Antibody Fv variants against a DUF721 domain-containing protein

The starting design was an antibody Fv modelled against a largely helical face of a DUF721 domain-containing protein from Bacteroidota. Nothing was measured: all structures and effects on binding were computed predictions. Numbering is sequential along each chain shown.

Target: MAKRNNLIKLGDAIDQLFKQEKLDVKISQFTVKNGWKDIVGEVIAKSTTEIFFNDKTIFVALNSAALKHELSFRKEEIVTSVNKFCGYKLIEHIVIK

Starting design: VH: QVQLQESGPGLVKPSETLSLTCTVSGFSVSKDSWHWVRQAPGKGLEWLGVIYADGKTNYNTPFTSRLTISVDTSKNQFSLKLSSVTAADTAVYYCARDHMGKFSHWGQGTLVTVSS VL: EIVLTQSPDFQSVTPKEKVTITCRASQSVTFFLHWYQQKPDQSPKLLIKHADTLESGIPSRFSGSGSGTDFTLTINSLEAEDAATYYCQQSGALPRTFGQGTKLEIK

Here is the predicted structure of the unmutated complex.
Amino acid sequence: MAKRNNLIKLGDAIDQLFKQEKLDVKISQFTVKNGWKDIVGEVIAKSTTEIFFNDKTIFVALNSAALKHELSFRKEEIVTSVNKFCGYKLIEHIVIK
Amino acid sequence: QVQLQESGPGLVKPSETLSLTCTVSGFSVSKDSWHWVRQAPGKGLEWLGVIYADGKTNYNTPFTSRLTISVDTSKNQFSLKLSSVTAADTAVYYCARDHMGKFSHWGQGTLVTVSS
Amino acid sequence: EIVLTQSPDFQSVTPKEKVTITCRASQSVTFFLHWYQQKPDQSPKLLIKHADTLESGIPSRFSGSGSGTDFTLTINSLEAEDAATYYCQQSGALPRTFGQGTKLEIK
Repeated sequence: MAKRNNLIKLGDAIDQLFKQEKLDVKISQFTVKNGWKDIVGEVIAKSTTEIFFNDKTIFVALNSAALKHELSFRKEEIVTSVNKFCGYKLIEHIVIK
Repeated sequence: QVQLQESGPGLVKPSETLSLTCTVSGFSVSKDSWHWVRQAPGKGLEWLGVIYADGKTNYNTPFTSRLTISVDTSKNQFSLKLSSVTAADTAVYYCARDHMGKFSHWGQGTLVTVSS
Repeated sequence: EIVLTQSPDFQSVTPKEKVTITCRASQSVTFFLHWYQQKPDQSPKLLIKHADTLESGIPSRFSGSGSGTDFTLTINSLEAEDAATYYCQQSGALPRTFGQGTKLEIK
């Protein structure tokens, strides 16, 4: 095997790892959106009107002023719950709107 | 180390206002949320309400017309007022610190008896 | 409002035995369920946070399990000092609610 072929295969393997990581993140984000009730429970999930991601931030819109306010003081707990659901650190921050 | 201590009159007449203060040491009332919980003699725990660091409150449904929770950041205290009390309001009253959804620290509790 | 129903209400137990207490929520609270111990004339003490995480300073004979609606507190080898009333509490909704309590006595 030529050294040139080994360098090309290493470059391809590195590219494949980056593509797999981006796909894994997209799958995890989709899984969080579909599994939101299993992350936060029935009451919070029923009040949630929108979930979307930008980088490592999850954005969650709620239609209950009382829950919105309560959760704004428990952001770290929700971040931990999302990451525990995924089995890795998918997000670093949550914005509650 | 965080400590909470309830204070106030142990006896209140029917139809009057029950008033208690929780003094917090070792942590700022300007952070986390602060709760009142009560326990009638021989009974279970009943959540009364919360005051958040920004001064907003949420009260358990039976108490929405009678309960006021307030905070005094200069004294590092938060307070409970329950108006129009009856014998059914006789209980041990606890103040508690909520950290991430659980009550990590409790006061020792103070018995308030509603009696003529 | 989320109702928490504990079982049993009362249990008389022998030291060294395994004790199991259950808490059932009327709606899913996922892991937002906490356990407290209360001895006579004392304030409640946090034992287990978020269903299964032991609070610092709590003996390892205490453990918690479950998620969603069904939760269990286990005392793996009961000690005399564990005679107390145990409460579950949920933080998945407002109002916050407690179970009715489970009283453990030593035979």

The heavy-chain CDR-H2 loop covered target His69, Glu70 and Phe73, and CDR-H3 reached Glu76 and Glu77. The light chain lay across the target stretch from Asp38 to Val43 and made polar contacts with target Glu70, Arg74, Glu77 and Lys84. Each round was compared with the reference, the best design up to that point.

In round 1, heavy-chain Y52S was predicted to bind far more weakly. Tyr52, in CDR-H2, had rested against target His69, Glu70 and Phe73 and hydrogen-bonded to Glu70. The variant could not be placed reliably. Serine keeps a hydroxyl, but probably lacked the reach and surface of the ring.

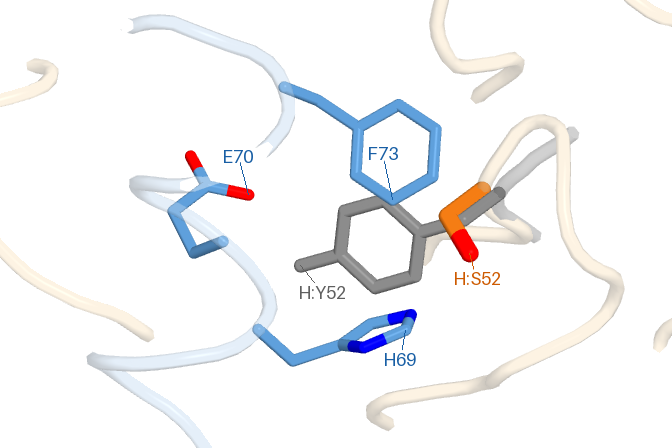
Heavy-chain Y52S laid onto the reference pose, with the old side chain gray, the new one orange, and target His69, Glu70 and Phe73 blue. Here and below, any dashes link polar atoms that lie close in one sampled model; the text follows the consensus of the predictions, so the two can differ.

Round 2, heavy-chain D98E in CDR-H3, came out far behind in the prediction. Asp98 already sat near the like charge of target Glu70. A longer acid may have worsened that repulsion, although the variant's pose was too uncertain to tell.

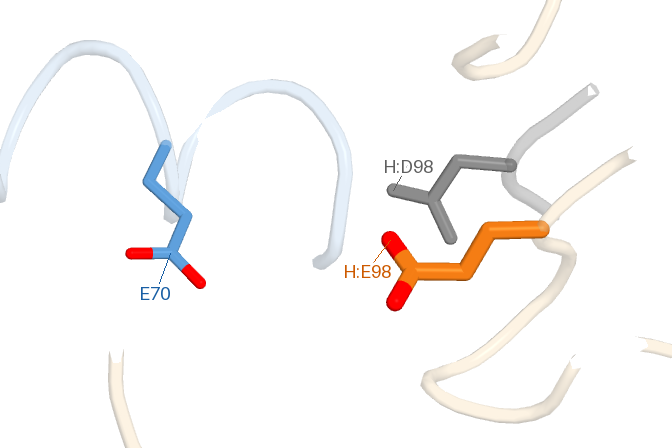
Heavy-chain D98E beside target Glu70.

With light-chain S91Y in round 3, computed binding went down sharply. Ser91, in CDR-L3, had made a backbone hydrogen bond to target Arg74. No dependable pose emerged with tyrosine, whose ring was perhaps hard to accommodate there.

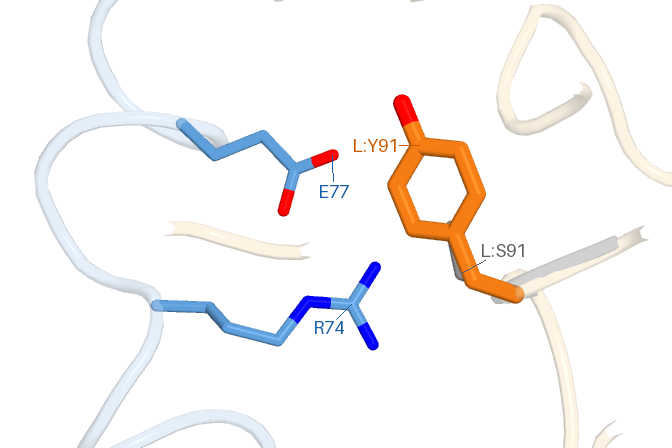
Light-chain S91Y laid onto the reference pose, with target Arg74 and Glu77.

Heavy-chain G101H, in round 4, was far inferior by the score. Gly101 in CDR-H3 had only grazed target Arg74 and Glu77, and the histidine variant found no convincing placement. The glycine probably let the loop pass close to the helix, leaving little room for a ring.

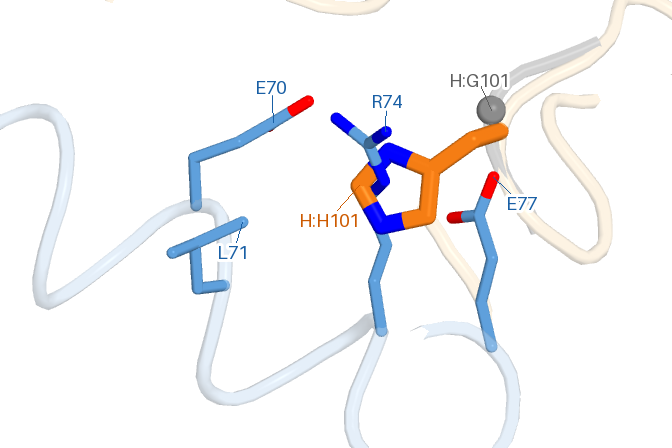
Heavy-chain G101H overlaid on the reference pose, with target Glu70, Leu71, Arg74 and Glu77.

Round 5 introduced light-chain L94R, which was much less likely to bind, by the model. Leu94 in CDR-L3 had packed against target Ala66 and Glu70. Arginine might in principle pair with that glutamate, but the modelled complex was unreliable, suggesting that the site suited a compact nonpolar group better.

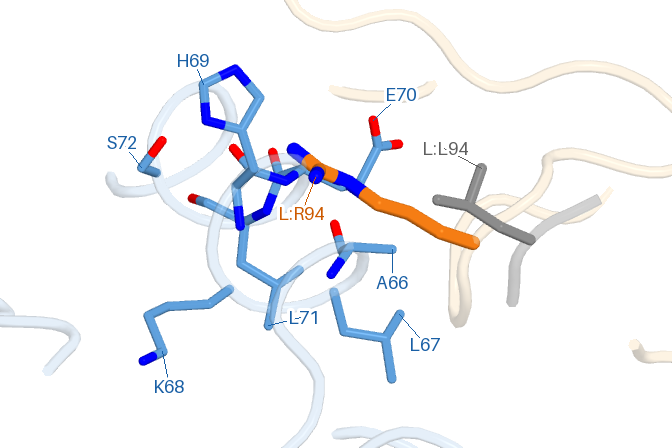
Light-chain L94R laid onto the reference pose, with target Ala66 through Ser72.

In round 6, light-chain A93S fell far behind in the prediction. Ala93 in CDR-L3 had leaned on target Val43, and the variant had no well-defined pose. Adding a hydroxyl against a nonpolar side chain may have cost hydration without supplying a hydrogen bond.

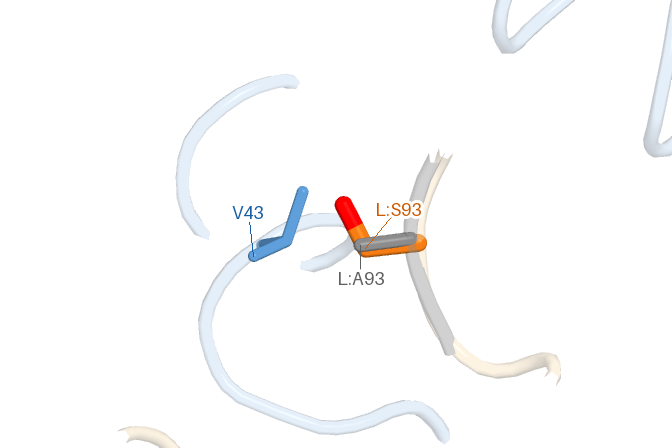
Light-chain A93S overlaid on the reference pose, with target Val43.

Light-chain G92S was predicted to bind much more weakly in round 7. Gly92 in CDR-L3 had brushed target Val43 and Ile44; with serine, the placement became uncertain. Either tight space or a backbone shape favoring glycine could account for this.

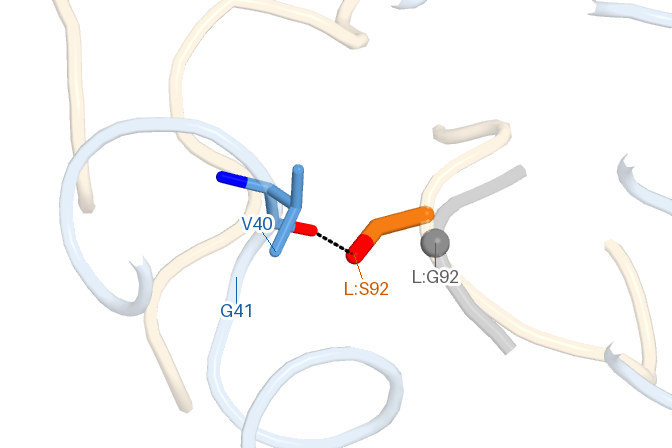
Light-chain G92S with target Val40 and Gly41.

Round 8, heavy-chain S104D, was superior by the score and became the reference. Neither residue at this CDR-H3 position touched the target consistently, and heavy-chain Met100 lost its packing against target Glu76. The contacts did not explain the gain.

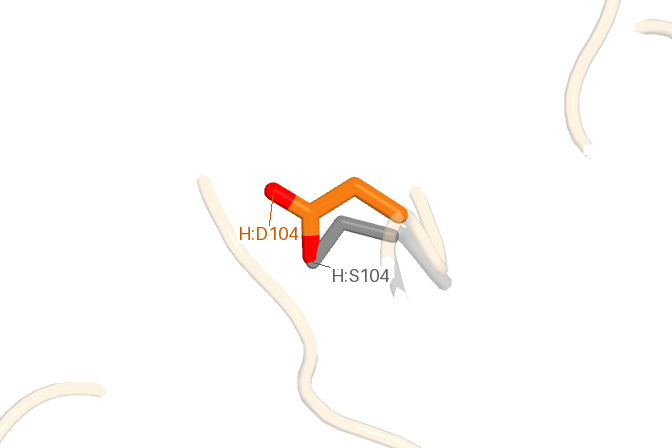
Heavy-chain S104D, with no target residue near enough to draw.

With light-chain T30G in round 9, computed binding went up greatly. Thr30 in CDR-L1 had packed against target Asp38, Ile39 and Val40 and hydrogen-bonded to the Ile39 backbone. Glycine only skimmed that stretch, but neighboring light-chain Phe31 gained packing and a backbone-to-backbone hydrogen bond with Ile39. Heavy-chain Met100 regained target Glu76, while light-chain Ser28 lost its backbone bond to target Glu42. Removing the side chain probably let the loop settle against the helix end. The substitution was carried forward.

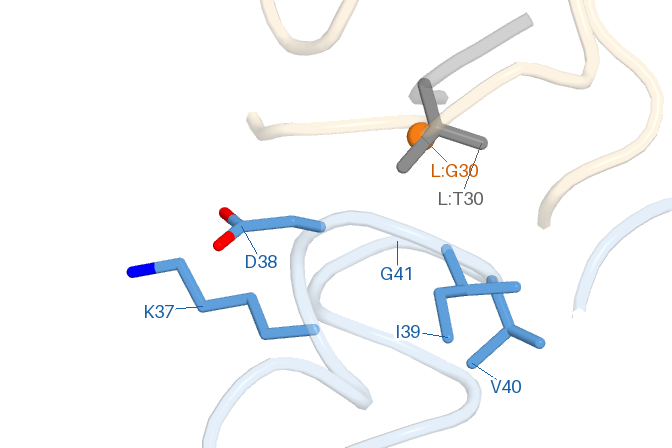
Light-chain T30G with target Lys37 through Gly41.

Round 10 tried light-chain G30I, which was far inferior to the new reference by the score. Glycine's light touch on target Lys37 through Gly41 gave way to an unreliable pose. Isoleucine, like threonine, branches next to the backbone, and both plausibly obstructed the loop's approach.

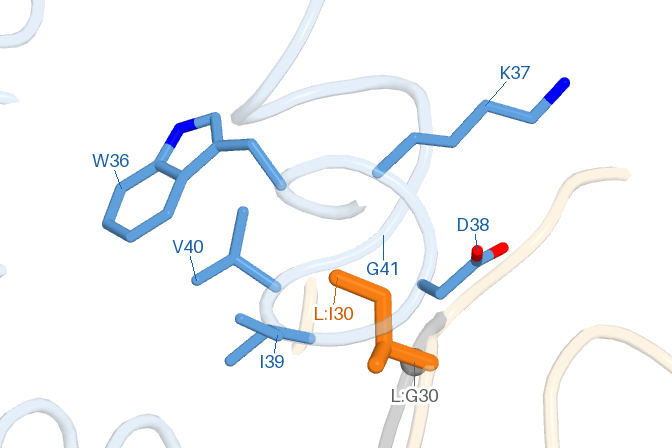
Light-chain G30I laid onto the reference pose, with target Trp36 through Gly41.

Heavy-chain K56N, in round 11, left computed binding about the same. Both residues at this CDR-H2 position lay against target His69, and asparagine added a hydrogen bond to it. The extra bond brought no evident benefit, and the reference kept lysine.

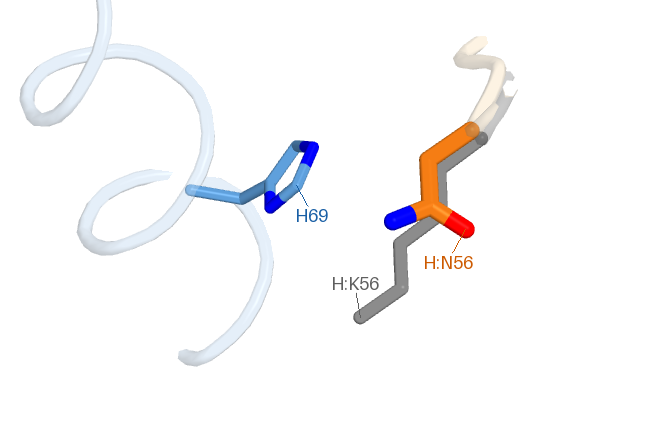
Heavy-chain K56N beside target His69.

In round 12, light-chain F31V was predicted to bind more tightly and joined the reference. Valine retained the CDR-L1 backbone bond to target Ile39 but gave up the ring's packing against Ile39, Ser81, Lys84 and Phe85. Target Lys84 exchanged a backbone hydrogen bond with light-chain His50 for a hydrogen bond with light-chain Thr53. The smaller residue may have let CDR-L2 sit more comfortably beside that lysine.

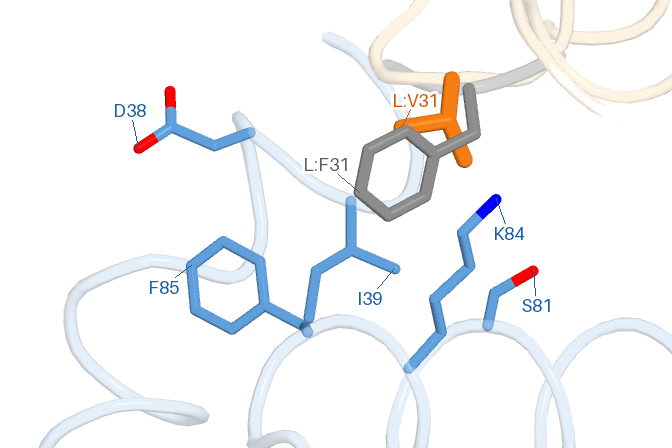
Light-chain F31V with target Asp38, Ile39, Ser81, Lys84 and Phe85.

Round 13, heavy-chain D54Q, was far less likely to bind, by the model. Asp54 in CDR-H2 had hydrogen-bonded to target His69 and rested on Phe73. The variant yielded no trustworthy pose, so the lost charge and the added length were both possible causes.

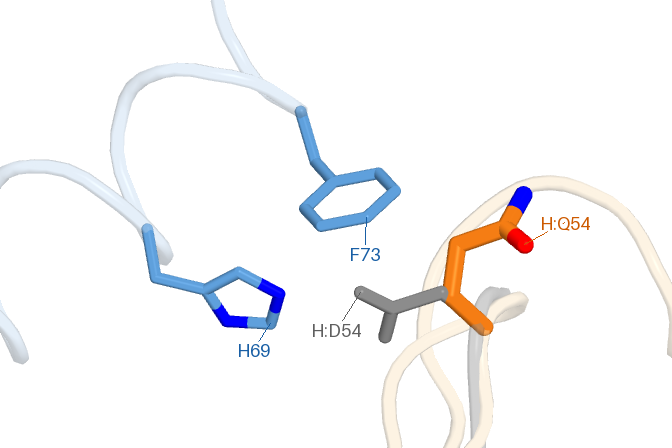
Heavy-chain D54Q overlaid on the reference pose, with target His69 and Phe73.

Heavy-chain M100P came out roughly level in the round 14 prediction and was not kept. Met100 in CDR-H3 had lain against target Glu76 and Glu77; proline met Arg74 instead, and heavy-chain Gly101 lost a backbone hydrogen bond to Glu77. The gain and losses may have offset each other.

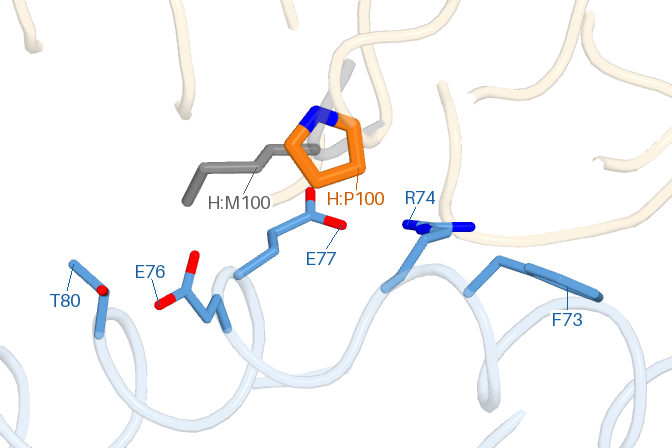
Heavy-chain M100P with target Phe73, Arg74, Glu76, Glu77 and Thr80.

Light-chain G92F sent computed binding steeply down in round 15. Gly92 had made glancing contact with target Val40, Val43 and Ile44. Despite those nonpolar neighbors, the phenylalanine variant could not be positioned with confidence. Together with the serine result, this suggested that having a side chain mattered more than its polarity.

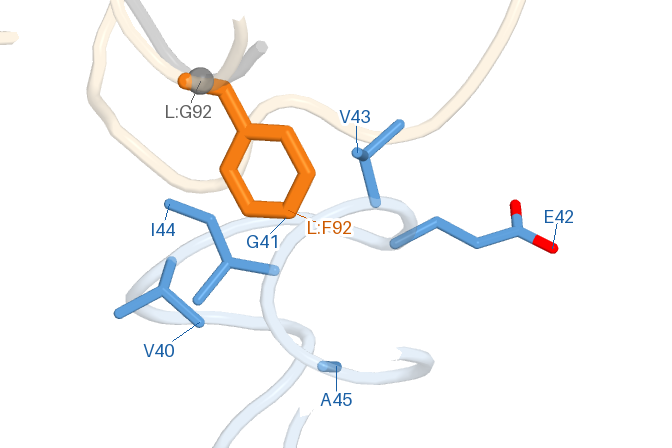
Light-chain G92F laid onto the reference pose, with target Val40 through Ala45.

Round 16 repeated light-chain S91Y on the current reference, and it was predicted to bind more weakly. Tyrosine kept the backbone bond to target Arg74, packed against Arg74 and Glu77, and hydrogen-bonded to Glu77. However, serine's side-chain bond to Arg74 disappeared, and heavy-chain Met100 and Gly101 both lost their contacts with Glu77. The ring seemed to compete with CDR-H3. The setback was milder than in round 3, though no single intervening substitution could be credited.

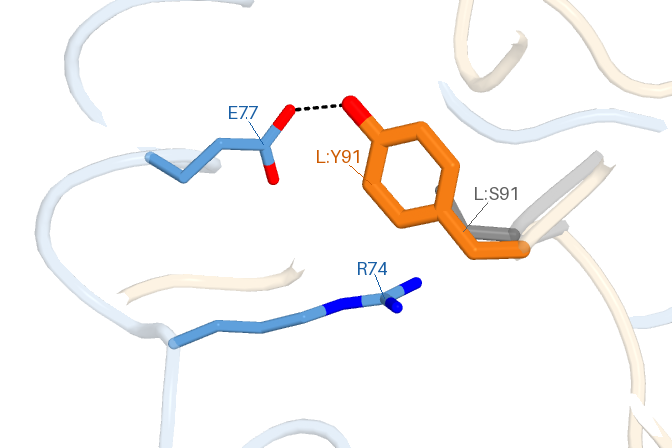
Light-chain S91Y with target Arg74 and Glu77.

In round 17, light-chain L94I was about equal by the score, and leucine stayed. Isoleucine kept the packing against target Glu70 but not Ala66. Set beside the arginine result, this suggested that moderate size and nonpolar character counted for more than exact shape.

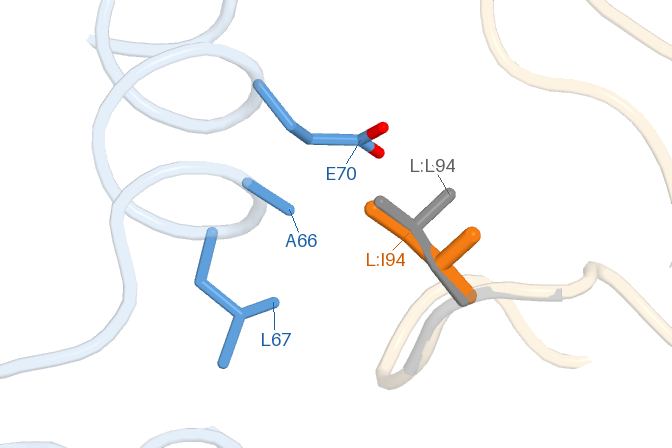
Light-chain L94I with target Ala66, Leu67 and Glu70.

The best design overall carried heavy-chain S104D and light-chain T30G/F31V. It came out far ahead of the start in the prediction, with a confidently modelled interface in which light-chain Ser28 again bonded to the backbone of target Glu42.

Final design: VH: QVQLQESGPGLVKPSETLSLTCTVSGFSVSKDSWHWVRQAPGKGLEWLGVIYADGKTNYNTPFTSRLTISVDTSKNQFSLKLSSVTAADTAVYYCARDHMGKFDHWGQGTLVTVSS VL: EIVLTQSPDFQSVTPKEKVTITCRASQSVGVFLHWYQQKPDQSPKLLIKHADTLESGIPSRFSGSGSGTDFTLTINSLEAEDAATYYCQQSGALPRTFGQGTKLEIK

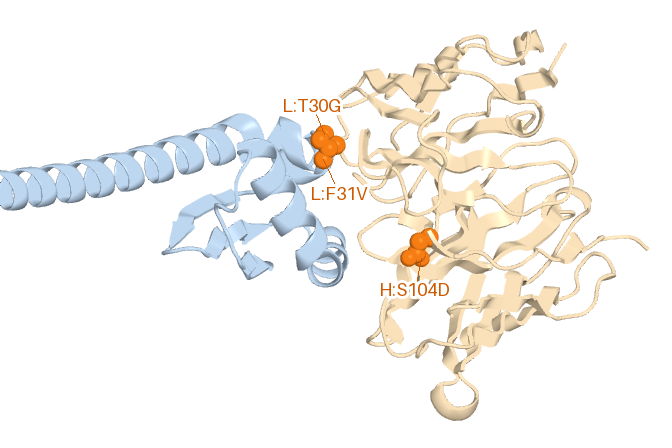
The whole final complex, with the target pale blue, the binder pale orange, and side chains that differ from the start as orange spheres.

Against this target, the predictions favor a heavy chain with aromatic Tyr52 and short, acidic Asp54 over the patch formed by target His69, Glu70 and Phe73. Along target Ile39 to Ile44, they favor small light-chain residues: Gly30, Val31 with its backbone hydrogen bond, Gly92 and Ala93. Light-chain Ser91 suits target Arg74, and either leucine or isoleucine serves at light-chain position 94. Heavy-chain Asp104 is favored for unclear reasons, while heavy-chain positions 56 and 100 each tolerated the one alternative tried. Light-chain Phe32, His50, Asp52, Thr53 and Arg96 also support the modelled interface but were never varied. The predictions argue against added bulk at light-chain positions 30, 91 and 92 or heavy-chain position 101, against a hydroxyl at light-chain 93 or a long charged side chain at 94, and against a longer acid at heavy-chain 98, beside target Glu70.